Antibody variants against 5-carboxymethyl-2-hydroxymuconate isomerase

The target is the bacterial enzyme 5-carboxymethyl-2-hydroxymuconate isomerase. The site is a largely helical surface with several acidic side chains and a short exposed loop.

Target sequence: MPHLVIDYADSLAPSLDMDAIMDDLHAAAMQSGLFKETDIKVRAESWRHWRLAGNQAPLAHKHGFVNLHCHQLEGRSDDNKSRLADILMEALKPHCEAAREVSVEIVEITRATYRKHKA

Starting antibody Fv: VH: QVQLVQSGAEVKKPGASVKVSCKASGYKFRYYIINWVRQATGQGLEWMGWMSPLLNKEGYAQKFQGRVTMTRNTSISTAYMELSSLRSEDTAVYYCARQKRTGGPEGLSGMDVWGQGTTVTVSS VL: QSVLTQPPSVSAAPGQKVTISCSGSSSNIGSLYVYWYQQLPGTAPKLLIYSNNKRPSGIPDRFSGSKSGTSATLGITGLQTGDEADYYCGTSESSLSYDQVFGGGTKLTVL

Numbering runs sequentially along each chain. Antibody residues are marked heavy or light, and all others belong to the target. Structures and outcomes alike come from computational prediction, not measurement.

At the start, heavy CDR1 and CDR2 lie against the helix bearing Asp24, Ala27 and Gln31, with CDR2 also reaching Ile87 and Glu90. Heavy and light CDR3 meet the loop around Gly33. Each variant is compared with its parent, the best design so far.

What do heavy Y31W, heavy G103L and light L96I do together? The variant scores below the parent, which is kept. In the parent, heavy Tyr31 rests on Asp23, Asp24 and Ala27 and hydrogen-bonds to Asp24, heavy Gly103 skims the target loop, and light Leu96 covers Gly33 and Leu34. Losing the tyrosine hydroxyl or crowding the loop may be responsible, but the variant has no reliable modelled pose to confirm either.

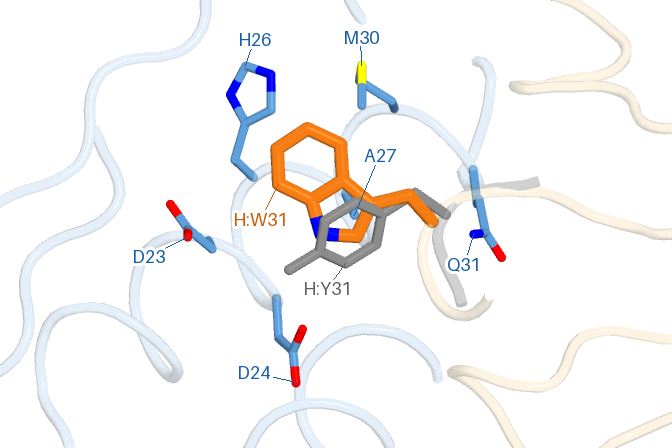
Heavy Y31W beside Asp23, Asp24 and Ala27, with the old side chain gray, the new one orange and target residues blue. These views use one predicted model apiece and draw its polar contacts as dashes; a bond that most other predictions lack is treated as absent in the text.

How does heavy I33R fare alongside heavy L54Y? The pair is expected to hurt and is dropped. Heavy Ile33 only grazes Gln31, while heavy Leu54 fits against Asp24, Ala27, Ala28 and Gln31. The new contacts are uncertain, though a patch built around two alanines plausibly suits leucine better than a bulky ring.

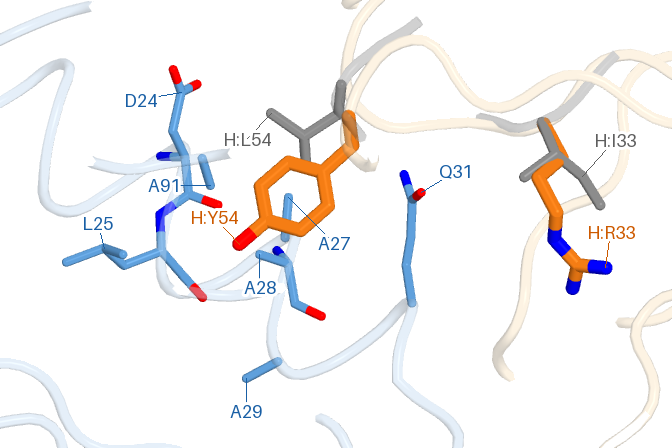
Heavy L54Y and I33R, laid onto the parent's pose near Ala27, Ala28 and Gln31.

What follows from heavy S52W with light L96F? This is a far poorer predicted binder, so the parent stays. Heavy Ser52 hydrogen-bonds to Gln31, and tryptophan would replace its small hydroxyl with a large ring system. Phenylalanine likewise adds bulk where light Leu96 meets Gly33 and Leu34. Crowding is a reasonable guess, although the variant cannot be placed confidently.

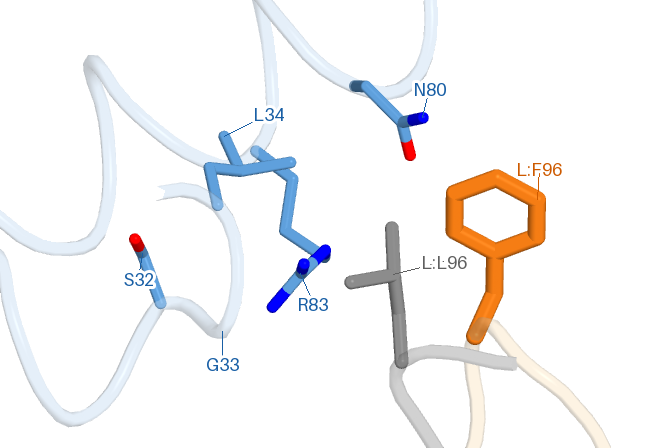
Light L96F, overlaid on the parent's pose near Gly33, Leu34 and Arg83.

What is the effect of heavy R30E, heavy S52T and light Y98R? The variant scores far below the parent and is set aside. Heavy Arg30 forms a salt bridge with Asp24, which glutamate would be expected to repel. The other mutations alter two partners of Gln31: heavy Ser52, and light Tyr98, which lies against it and hydrogen-bonds to its backbone. No dependable pose emerges, and the blame cannot be divided among the three.

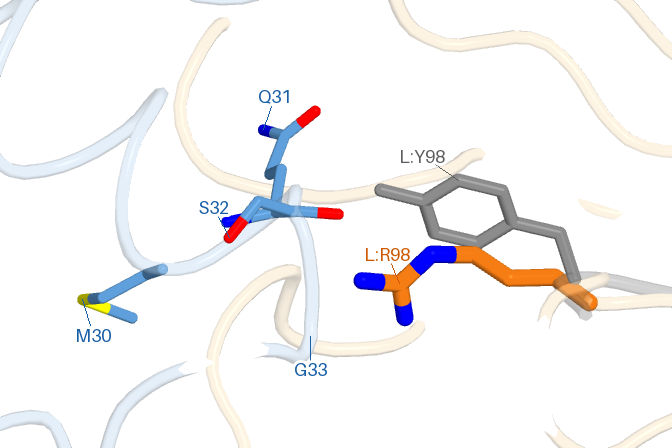
Light Y98R, placed on the parent's pose beside Gln31, Ser32 and Gly33.

How do heavy L54R and heavy R101N compare with the parent? They are expected to hurt greatly, and neither is kept. The first puts a charge where leucine covers Ala27 and Ala28, and the second shortens a side chain that reaches Gln31 and Gly33. Both could cost close packing, but the resulting arrangement is unresolved.

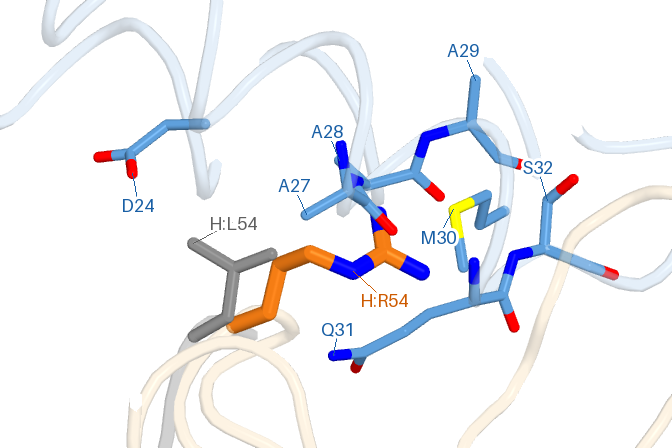
Heavy L54R, superimposed on the parent's pose near Asp24, Ala27 and Ala28.

What about heavy Y31H, L54E and G103P? The combination scores far below the parent and is discarded. Histidine may not reproduce heavy Tyr31's hydrogen bond to Asp24, glutamate brings a negative charge near that same aspartate, and proline restricts heavy CDR3 beside the target loop. These are inferences from the parent, since the variant's pose is uncertain.

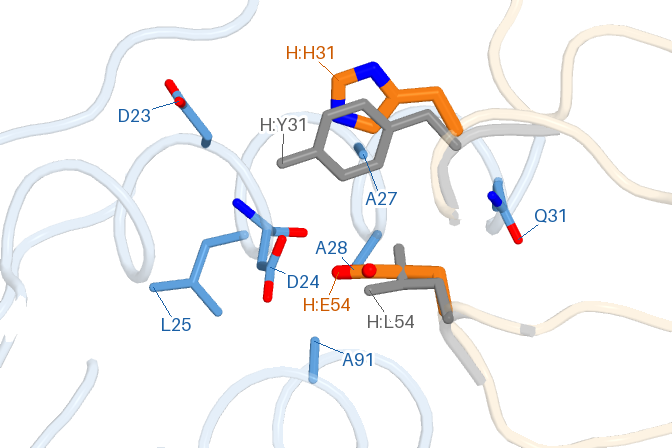
Heavy L54E and Y31H, laid onto the parent's pose near Asp23, Asp24 and Ala27.

Where do heavy N56F and light L96V leave the design? It becomes a poorer predicted binder, and the parent remains. Heavy Asn56 lies against Glu90, an unpromising neighbor for phenylalanine, while valine has less reach than light Leu96 toward Gly33 and Leu34. There is no trustworthy pose to test either idea.

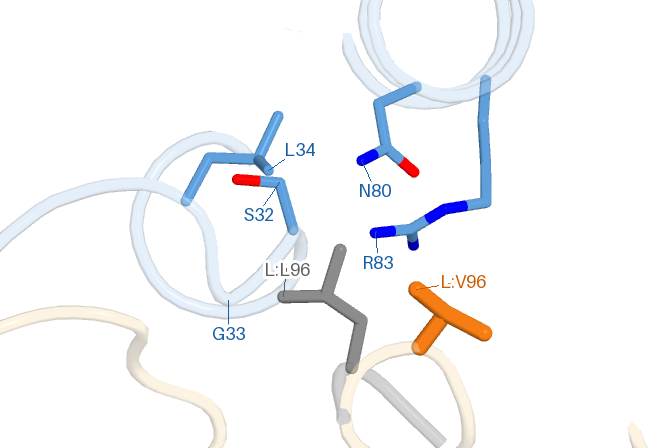
Light L96V, overlaid on the parent's pose beside Gly33 and Leu34.

What happens with heavy K100Y and G104D? The variant scores about level with the parent and is not adopted. Heavy Lys100's salt bridge to Glu37 gives way to a tyrosine that hydrogen-bonds to Glu37 and touches Met30. Heavy Asp104 meets Lys36 but lacks the glycine's backbone hydrogen bond to Gly33, and light Leu96 also leaves Gly33. Meanwhile heavy Gly103 bonds to the Phe35 backbone, heavy Arg101 bonds to the Gln31 backbone, and heavy Lys57 reaches Glu90. Gains and losses appear to cancel.

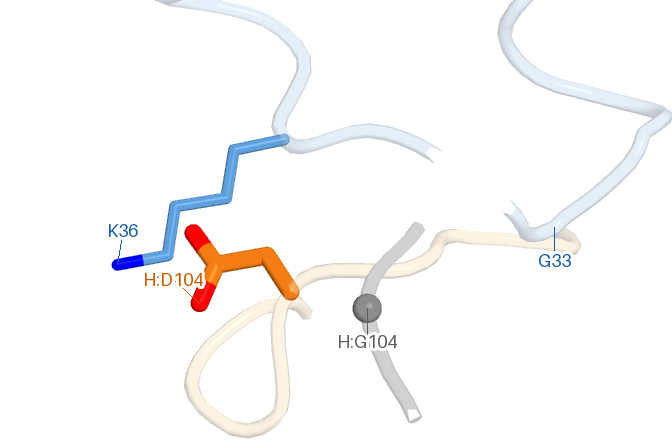
Heavy G104D with Gly33 and Lys36.

How does heavy L55N perform with light L96F? The result is a much poorer predicted binder and is dropped. Heavy Leu55 nestles against Gln31 and Ile87, and polar asparagine would probably cover the isoleucine less well. Phenylalanine again replaces the light-chain leucine beside Gly33 and Leu34. Either could matter, and the new contacts cannot be reliably modelled.

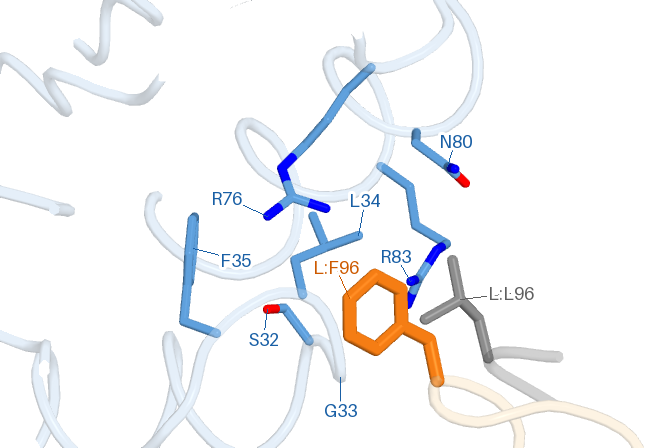
Light L96F, placed on the parent's pose near Gly33, Leu34 and Phe35.

What comes of heavy K100M and R101W? The variant scores above the parent and replaces it. Heavy Met100 gives up the Glu37 salt bridge and makes no lasting contact. Heavy Trp101 lies on Met30 and Gln31, whereas arginine meets Gln31 and Gly33. Elsewhere, heavy Lys57 gains a salt bridge to Glu90, and light Leu96 moves from Gly33 and Leu34 to Asp79. An aromatic ring against methionine is a plausible benefit, though neither mutation is tested alone.

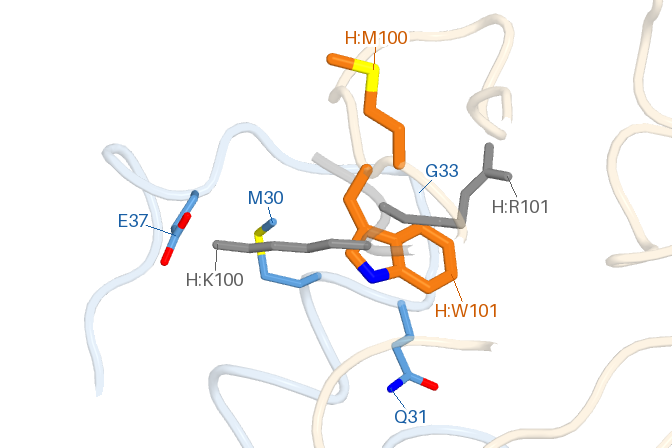
Heavy R101W and K100M with Met30, Gln31, Gly33 and Glu37.

What do heavy R30K and light S95R bring? The prediction is essentially unchanged, and the parent stays. Lysine preserves the salt bridge to Asp24, suggesting that either positive side chain serves. Light Arg95, like the serine it replaces, only brushes Asn80 and Arg83.

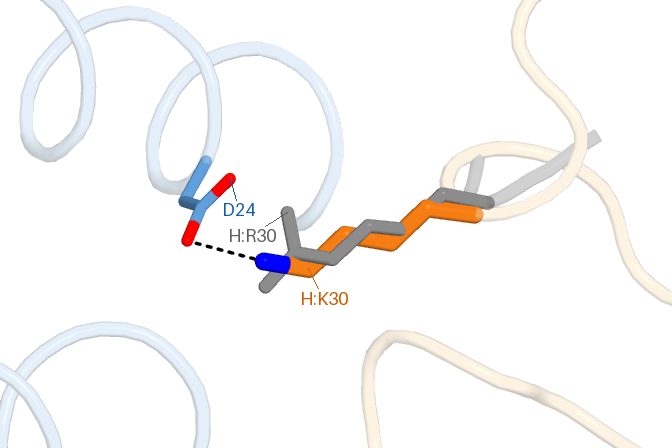
Heavy R30K beside Asp24.

How do heavy L54M and K57R fare? Together they are expected to hurt, and both are left behind. Methionine retains Asp24, Ala27 and Ala28 but exchanges Gln31 for Ala91. Heavy Arg57 hardly reaches Glu90, so the salt bridge disappears despite the conserved charge. Heavy Tyr31 also loses its packing and hydrogen bond with Asp24. New contacts from heavy Tyr31 to His26, heavy Tyr32 to Met30 and heavy Trp101 to Gly33 apparently do not compensate.

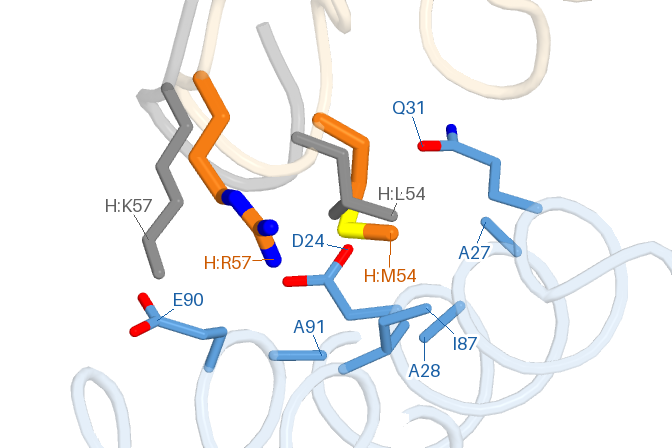
Heavy L54M and K57R with Asp24, Ala28, Glu90 and Ala91.

What results from heavy T102G and G107D? This is a better predicted binder and becomes the parent. Heavy position 102 trades a faint contact with Gly33 for one with Met30, while heavy position 107 goes from grazing Gly33 to a backbone hydrogen bond with it. Heavy Trp101 spreads onto His26, Ala27 and Glu37, as both it and heavy Leu54 leave Gln31. Because the new bond joins main-chain atoms, the benefit may lie in loop shape more than in the added charge.

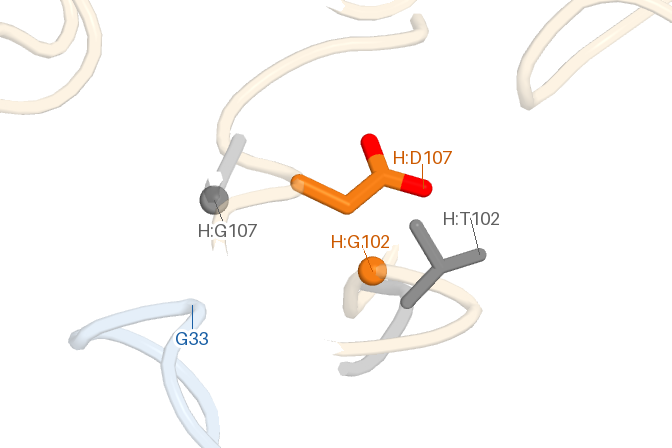
Heavy T102G and G107D near Gly33.

What is the outcome of heavy W101F, E106G and D107G? The variant scores above the parent, and all three mutations are kept. Phenylalanine holds Ala27 and Met30 while releasing His26 and Glu37. Heavy positions 106 and 107 lose their backbone hydrogen bonds to Gly33, but heavy Gly104 now makes one, heavy Gly103 bonds to the Phe35 backbone, and heavy Leu108 settles against Gly33. The glycines may let CDR3 align differently with the target loop, though their effect cannot be separated from that of the smaller ring.

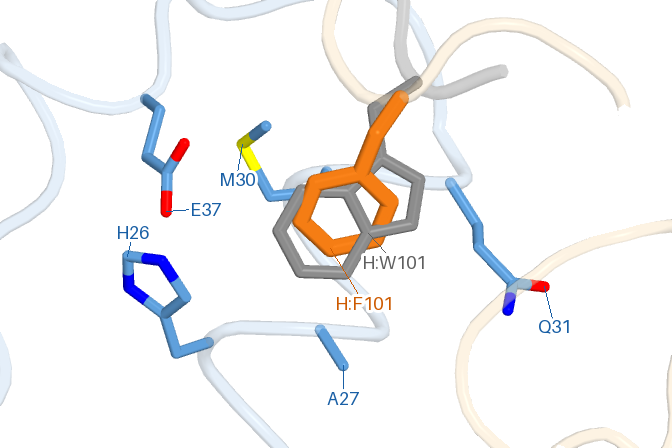
Heavy W101F with His26, Ala27, Met30 and Glu37.

This last variant is the best overall, a far better predicted binder than the start, with a confidently modelled interface. It carries heavy K100M, R101F, T102G and E106G, with heavy position 107 back at glycine.

Final sequence: VH: QVQLVQSGAEVKKPGASVKVSCKASGYKFRYYIINWVRQATGQGLEWMGWMSPLLNKEGYAQKFQGRVTMTRNTSISTAYMELSSLRSEDTAVYYCARQMFGGGPGGLSGMDVWGQGTTVTVSS VL: QSVLTQPPSVSAAPGQKVTISCSGSSSNIGSLYVYWYQQLPGTAPKLLIYSNNKRPSGIPDRFSGSKSGTSATLGITGLQTGDEADYYCGTSESSLSYDQVFGGGTKLTVL

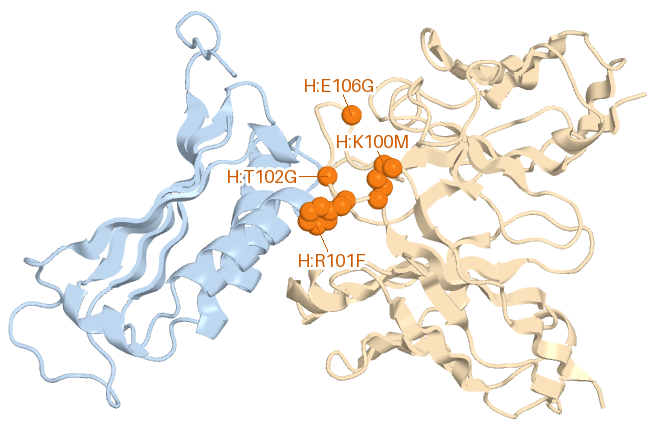
The whole final complex, with the target pale blue, the antibody pale orange and side chains that differ from the start as orange spheres.

Against this target, the predictions favor positive charges facing the helical acids: arginine or lysine at heavy 30 for Asp24, and lysine at heavy 57 for Glu90. They favor nonpolar cover nearby, with heavy Leu54 on Ala27 and Ala28, heavy Leu55 on Ile87, and an aromatic ring at heavy 101 on Met30. Heavy Tyr31 supplies a hydrogen bond to Asp24, while heavy Ser52 and light Tyr98 bond to Gln31 and heavy Ile33 rests against it. A glycine-rich heavy CDR3 pairs with the backbone of Gly33 and Phe35, and light Ser95 and Leu96 meet the helix around Asn80. A salt bridge to Glu37 appears dispensable.

The predictions disfavor a negative charge at heavy 30, larger residues at heavy 52 or 103, and replacement of heavy Tyr31, Leu54 or Leu55, or of light Leu96 or Tyr98. Each of these cautions rests on mutations made in combination, so none establishes the cost of a single change.